Student: How does an antibody grip a site crowded with acidic side chains, with only a few nonpolar ones among them? That is the problem posed by this PqqD family protein from Rhodothermus.

The target sequence is: MARYEPDPRVNFTRFDEGEGVLLHLETKSYYTLNATGVFIWEQLEAGRRTIEALVAALLDHYEVTQEEAERQVRAFLEELEQEGLVQRQV

The starting antibody Fv, numbered sequentially along each chain, is: VH: EVQLVESGGGLVQPGGSLRLSCAASGFTFSGYSMNWVRQAPGKGLEWVGQILDKDFSYTTHYAESVKGRFTISRDDSKNSLYLQMNSLKTEDTAVYYCARGRKRKSKDGGYWGQGTTVTVSS VL: DIVMTQTPLSLSVTPGQPASISCKSSQSLTYGGRITFLNWVLQKPGQSPQRLIYEASNRDSGVPDRFSGSGSGTDFTLKISRVEAEDVGVYYCMQTYGAPTFGQGTKLEIK

Predicted complex (target, then binder):
Amino acid sequence: MARYEPDPRVNFTRFDEGEGVLLHLETKSYYTLNATGVFIWEQLEAGRRTIEALVAALLDHYEVTQEEAERQVRAFLEELEQEGLVQRQV
Amino acid sequence: EVQLVESGGGLVQPGGSLRLSCAASGFTFSGYSMNWVRQAPGKGLEWVGQILDKDFSYTTHYAESVKGRFTISRDDSKNSLYLQMNSLKTEDTAVYYCARGRKRKSKDGGYWGQGTTVTVSS
Amino acid sequence: DIVMTQTPLSLSVTPGQPASISCKSSQSLTYGGRITFLNWVLQKPGQSPQRLIYEASNRDSGVPDRFSGSGSGTDFTLKISRVEAEDVGVYYCMQTYGAPTFGQGTKLEIK
Repeated sequence: MARYEPDPRVNFTRFDEGEGVLLHLETKSYYTLNATGVFIWEQLEAGRRTIEALVAALLDHYEVTQEEAERQVRAFLEELEQEGLVQRQV
Repeated sequence: EVQLVESGGGLVQPGGSLRLSCAASGFTFSGYSMNWVRQAPGKGLEWVGQILDKDFSYTTHYAESVKGRFTISRDDSKNSLYLQMNSLKTEDTAVYYCARGRKRKSKDGGYWGQGTTVTVSS
Repeated sequence: DIVMTQTPLSLSVTPGQPASISCKSSQSLTYGGRITFLNWVLQKPGQSPQRLIYEASNRDSGVPDRFSGSGSGTDFTLKISRVEAEDVGVYYCMQTYGAPTFGQGTKLEIK
């Protein structure tokens, strides 16, 4: 079961309207977050580090299908891993 | 009061195109996912597709029977939902309903419009 | 697609008597042992559909308490404790675990 750890060099800023940005303090690149991205990132910071835990958190908070919640979590984590904002650990 | 009013139905030949609209009022449209559901004459309900709200970047999903032929869009500034139907088949003949998803953390009932009729016939 | 199977497809009930409708899904609709993606919808004669029950057992706003839903996993039941004339119509179960699908419908009539 893979775990996803936030990169400790990433700074998270939350805006009004529920959006946000992640800034990698070393590369200076940043990644914008919509409201679901903010929610998932906050769950990661709170210690939910597996796809299963993050999907469960989404389903508790949003009325969406299980398949949609899983698609959102997997796509988000894949993008963050590609950007070096989280590290996948087996 | 919540209202959903579909329009744009009509008679069209196979292979033709039609655009349905759904005008919403009485609620904050931008905070809800929206669905299209259809009902063929004398038959049960069939989900057609959905468009999620801004929180989900307006992601769309479609029933396999309409993928590649139908496109759902929305305009939150006009409180409107749309269904673009291309390459229509006689099997697409139905009453088309727009249906509101539930607002997050709400016990609001699901709301459906009155429907608009699409007839695909030679 | 997840297949939803309703029984019976037709039901004729004397006013004041209970009614029960069964719905079975081709796969579990319960995630993590606690979230169930099953809804019940009613279409009254000449009207558009309306949702009655969400998450298997929760009544939507304005739905009378004579309606109750139960079940988890793959087996679900809608019960009407005392059928009234206004309850006639077609009842559908619907899953939202994946791409939504409906059961065939159960037509409730008064005899």

Tutor: Every structure and outcome here is computed, not measured. At the start, heavy-chain Phe56 in CDR-H2 lies against the target's Thr36, Tyr62, Val64 and Gln72. In CDR-L1, light-chain Tyr31, Ile35 and Phe37 gather around target Leu59, while light-chain Arg34 pairs with target Asp60.

Student: Is predicted binding better after light-chain Gly98Ser, or not?

Tutor: Not better; about unchanged. This CDR-L3 glycine only grazes target Thr65 and Glu67. Serine rests against Glu67 without evident benefit, so glycine stays.

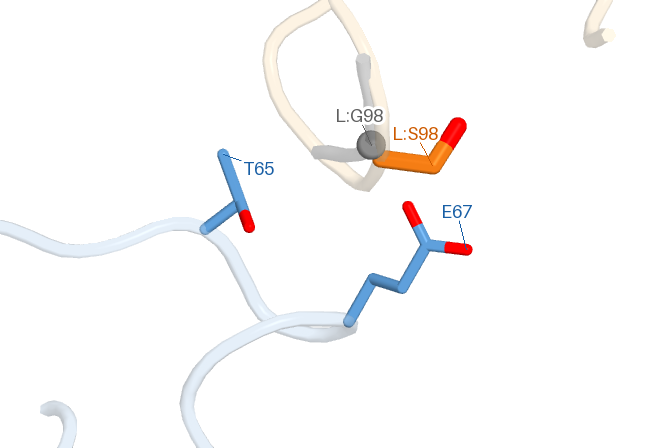
Light-chain Gly98Ser near target Thr65 and Glu67, with the old side chain gray, the new one orange and target residues blue. Here and below, any dashes link polar atoms that lie close in one sampled model; the text follows the consensus of the predictions, so the two can differ.

Student: Pick the word for predicted binding with light-chain Phe37Tyr: stronger or weaker?

Tutor: Weaker. Phenylalanine packs against target Leu59 and Gln66, whereas the variant cannot be placed reliably. The added hydroxyl may be hard to accommodate there. Phenylalanine stays.

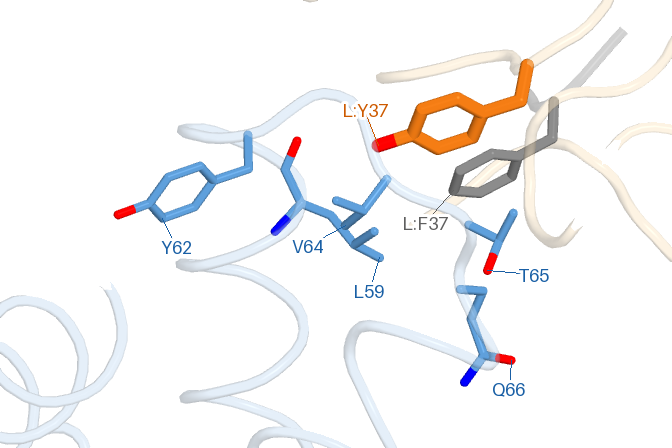
Light-chain Phe37Tyr, overlaid on the earlier pose, near target Leu59 and Gln66.

Student: True or false: the heavy-chain Leu52Asn variant and the best design so far are predicted to bind about equally.

Tutor: True. This CDR-H2 leucine leans on target Glu68, which asparagine hardly reaches, and heavy-chain Phe56 also loses its contact with target Thr36. Neither contact seems decisive, but leucine remains.

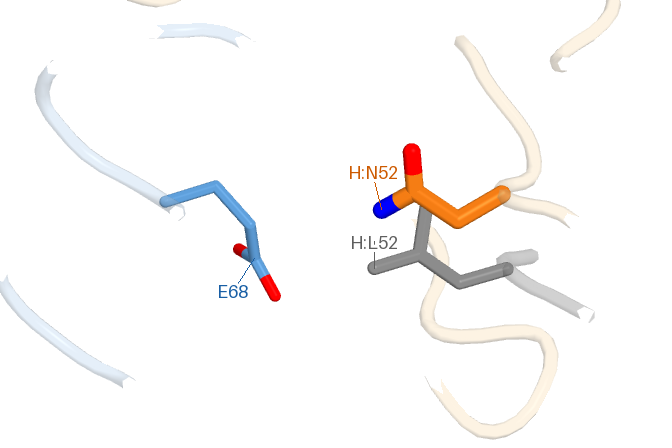
Heavy-chain Leu52Asn beside target Glu68.

Student: Is modelled binding better after heavy-chain Phe56Thr together with light-chain Tyr97His?

Tutor: No, it's far worse, and neither is kept. Heavy-chain Phe56 covers a broad patch, while light-chain Tyr97 in CDR-L3 makes backbone-to-backbone hydrogen bonds with target Gln66 and Glu67. The variant has no dependable placement. Threonine may be too small, but this trial cannot apportion blame.

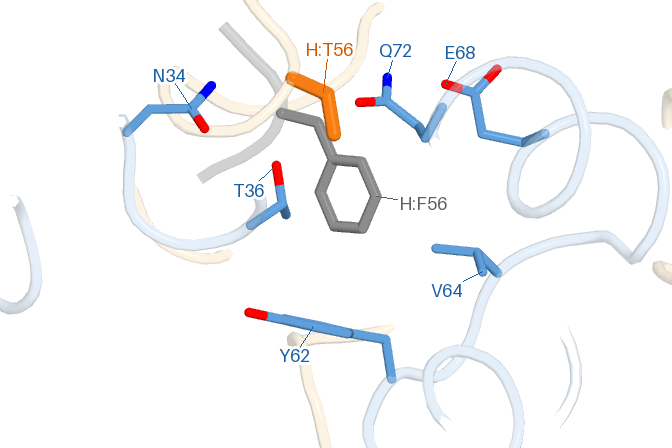
Heavy-chain Phe56Thr, overlaid on the earlier pose, near target Thr36, Tyr62, Val64 and Gln72.

Student: Is light-chain Tyr97Phe expected to make binding stronger or weaker?

Tutor: Neither; about equal. Phenylalanine preserves both the backbone bonds and the packing against target Gln66, so the hydroxyl appears dispensable. Tyrosine stays.

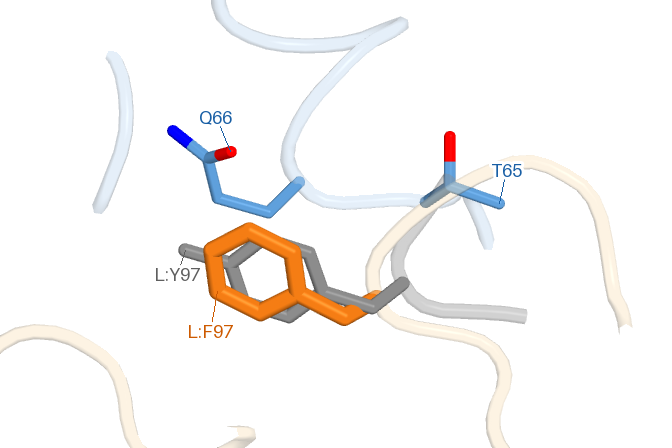
Light-chain Tyr97Phe beside target Thr65 and Gln66.

Student: Claim: heavy-chain Leu52Asn plus heavy-chain Phe56Ser leaves predicted binding about the same. True or false?

Tutor: False; it is far worse, with no trustworthy arrangement of the complex, and both are dropped. Since Leu52Asn alone changes little, Phe56Ser is the likely cause. A small polar serine cannot supply the broad surface that the ring offers target Tyr62 and Val64.

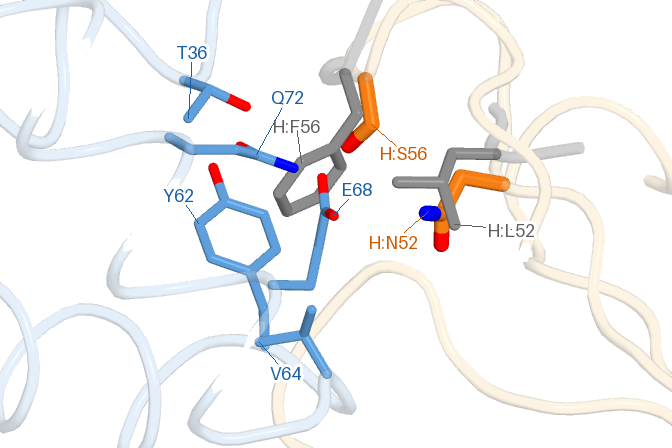
Heavy-chain Leu52Asn and Phe56Ser near target Thr36, Tyr62, Val64, Glu68 and Gln72.

Student: Is predicted binding better after heavy-chain Lys103Leu, or not?

Tutor: Better, yes, making this the best design so far. The CDR-H3 lysine has no steady partner. With leucine, the backbones of heavy-chain Leu103 and Arg104 both hydrogen-bond to target Glu63. The gain may therefore come from how the loop sits, despite giving up a positive charge near an acidic surface.

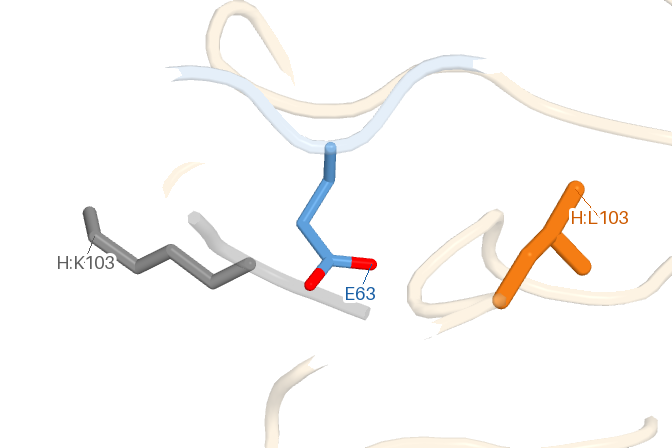
Heavy-chain Lys103Leu near target Glu63, with the old binder overlaid on the new pose.

Student: Which describes modelled binding after heavy-chain Arg104Lys: stronger or weaker?

Tutor: Weaker, so it is not adopted here. Arginine hydrogen-bonds to the backbone of target Leu59 and, through its own backbone, to Glu63. Lysine instead rests on target His61. Also lost are the bond from heavy-chain Leu103 to target Glu63, the bond from light-chain Tyr97 to target Glu67, and light-chain Phe37's contact with target Thr65. Preserving charge need not preserve contacts.

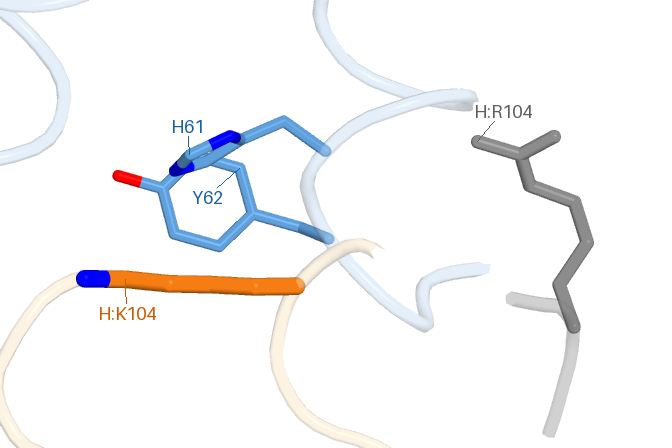
Heavy-chain Arg104Lys near target His61 and Tyr62, with the old binder overlaid on the new pose.

Student: True or false: light-chain Arg34Gln roughly matches the best design so far in predicted binding.

Tutor: False; it is worse. Arginine forms a salt bridge with target Asp60, while the shorter, neutral glutamine finds no lasting contact. This charge seems useful because it has a partner, and arginine stays.

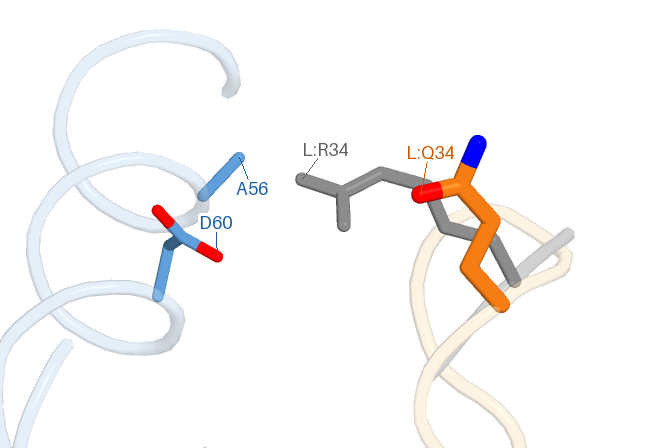
Light-chain Arg34Gln near target Ala56 and Asp60.

Student: Does light-chain Tyr31His improve computed binding?

Tutor: No, it's far worse. Tyrosine lies across target Val55, Ala56, Leu59 and Gln66, and the variant cannot be positioned with confidence. A smaller, more polar ring probably suits this largely nonpolar patch poorly. Tyrosine is retained.

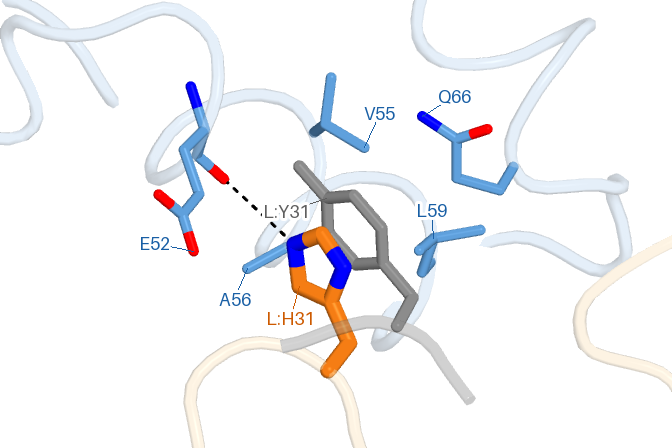
Light-chain Tyr31His near target Val55, Ala56, Leu59 and Gln66.

Student: Take heavy-chain Arg104Lys with light-chain Ile35Tyr. Is predicted binding stronger or weaker?

Tutor: Stronger, and both are carried forward. Isoleucine contacts only target Leu59. Tyrosine spreads over Ala56, Leu59 and Asp60, hydrogen-bonding to Asp60 and the Ala56 backbone. The lysine gives up arginine's bonds and merely brushes target Leu59 and His61, and light-chain Phe37 again loses target Thr65. Because Arg104Lys alone is worse, tyrosine probably supplies the gain, its ring offering surface and its hydroxyl a bonding group.

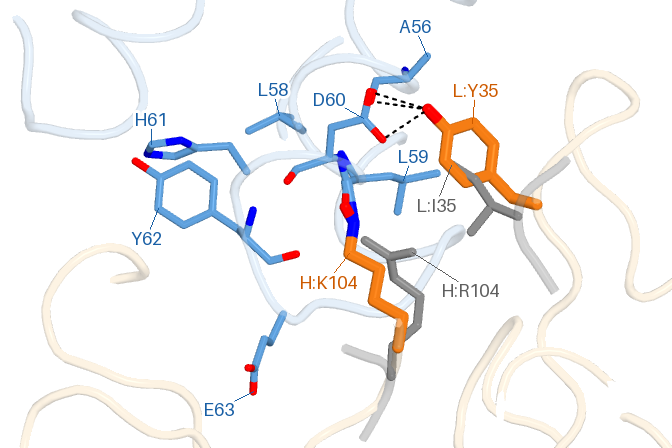
Light-chain Ile35Tyr and heavy-chain Arg104Lys near target Ala56, Leu59, Asp60 and His61.

Student: Claim: heavy-chain Ser33Asn makes little difference to expected binding. True or false?

Tutor: False; it improves it and is kept. This CDR-H1 serine scarcely meets target Glu63, while asparagine hydrogen-bonds to that residue's backbone, presumably thanks to its longer reach. Light-chain Phe37 also regains target Thr65.

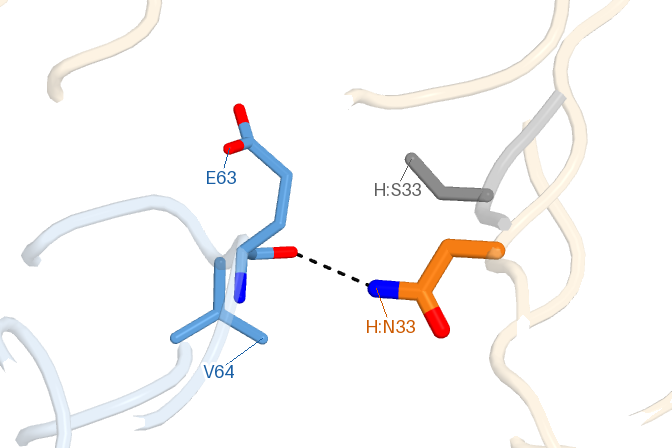
Heavy-chain Ser33Asn beside target Glu63 and Val64.

Student: Is modelled binding better after light-chain Gly32Leu, or not?

Tutor: Better, yes, and it joins the best design so far. Glycine in CDR-L1 only skims target Glu52, whereas leucine packs against it. Even glutamate has methylene groups, which may explain why a nonpolar neighbour helps.

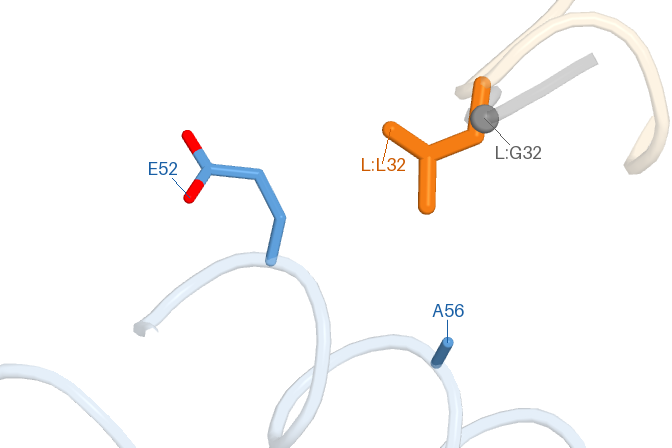
Light-chain Gly32Leu near target Glu52 and Ala56.

Student: Stronger or weaker: what is the prediction for heavy-chain Ser57Asp?

Tutor: Neither; about equal. Both residues hydrogen-bond from CDR-H2 to target Asn34. Aspartate adds some packing there with no clear advantage, so serine stays.

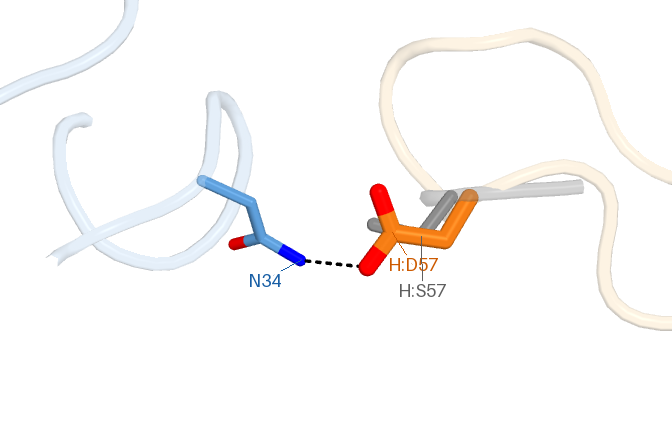
Heavy-chain Ser57Asp beside target Asn34.

Student: True or false: the light-chain Tyr97Trp variant is predicted to bind about as well as the best design so far.

Tutor: True. Tryptophan maintains the bonds and packing with target Gln66 and Glu67. Elsewhere, heavy-chain His61 stops packing against target Glu68, and light-chain Arg34 loses its salt bridge. The contacts don't explain why those losses cost so little. Tyrosine remains.

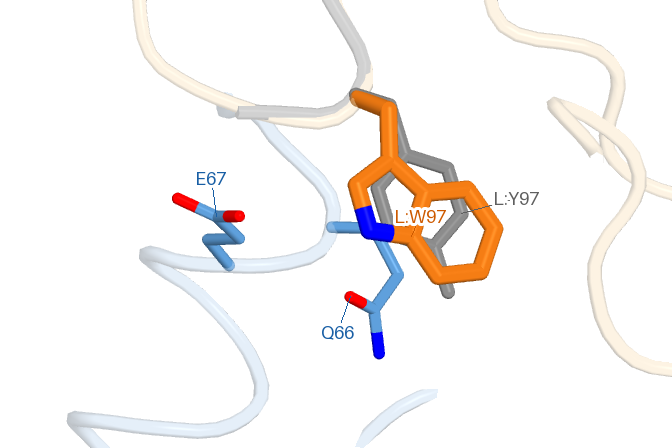
Light-chain Tyr97Trp beside target Gln66 and Glu67.

Student: Is predicted binding better after light-chain Tyr31Asn with light-chain Tyr97Leu?

Tutor: No, it's far worse, and neither is kept. The rings facing target Val55, Leu59, Gln66 and Glu67 are gone, and no reliable complex emerges. The Tyr31His trial makes position 31 a suspect, but Tyr97Leu could contribute too.

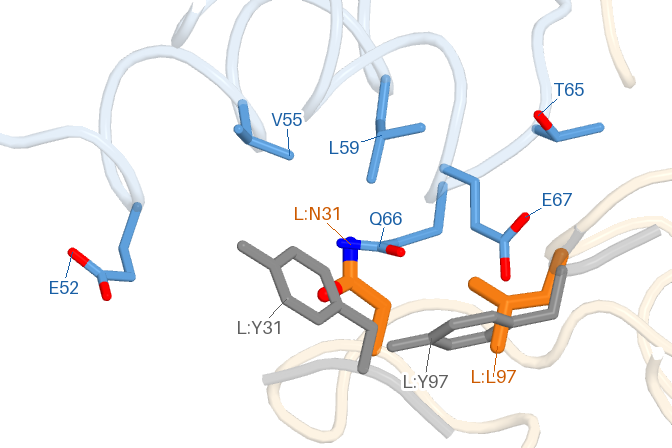
Light-chain Tyr31Asn and Tyr97Leu, overlaid on the earlier pose, near target Val55, Leu59, Gln66 and Glu67.

Student: Which design is best overall?

Tutor: The one carrying heavy-chain Ser33Asn, Lys103Leu and Arg104Lys with light-chain Gly32Leu and Ile35Tyr. It is predicted to bind far better than the start, with a confidently modelled interface.

Its sequence is: VH: EVQLVESGGGLVQPGGSLRLSCAASGFTFSGYNMNWVRQAPGKGLEWVGQILDKDFSYTTHYAESVKGRFTISRDDSKNSLYLQMNSLKTEDTAVYYCARGRLKKSKDGGYWGQGTTVTVSS VL: DIVMTQTPLSLSVTPGQPASISCKSSQSLTYLGRYTFLNWVLQKPGQSPQRLIYEASNRDSGVPDRFSGSGSGTDFTLKISRVEAEDVGVYYCMQTYGAPTFGQGTKLEIK

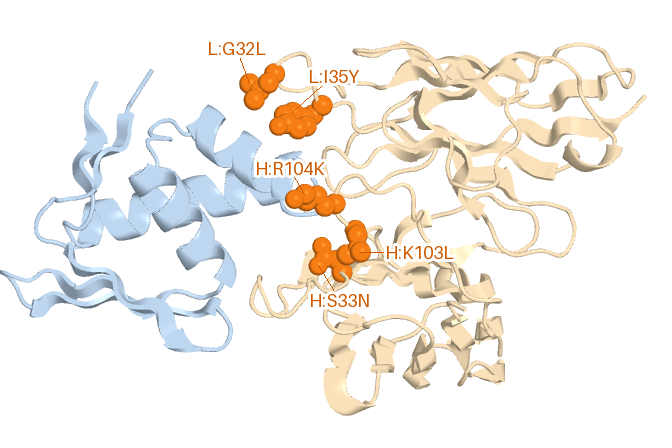
The final complex, with the target pale blue, the binder pale orange and side chains that differ from the start as orange spheres.

Student: So what does this target want from a binder?

Tutor: The predictions favor aromatic rings on its nonpolar patches: heavy-chain Phe56 against target Tyr62 and Val64, and light-chain Tyr31, Tyr35 and Phe37 around target Leu59. Light-chain position 97 bonds through its backbone and accepts tyrosine, phenylalanine or tryptophan.

Around these, they favor specific partners for the acidic residues: light-chain Arg34 and Tyr35 for target Asp60, heavy-chain Asn33 for the backbone of target Glu63, and nonpolar light-chain Leu32 against target Glu52. Positive charge alone seems insufficient, since leucine outdoes lysine at heavy-chain position 103.

They argue against smaller polar residues at heavy-chain 56 or light-chain 31, an added hydroxyl at light-chain 37, and glutamine in place of light-chain Arg34. Heavy-chain Arg104Lys is unfavorable by itself, even though the best design carries it.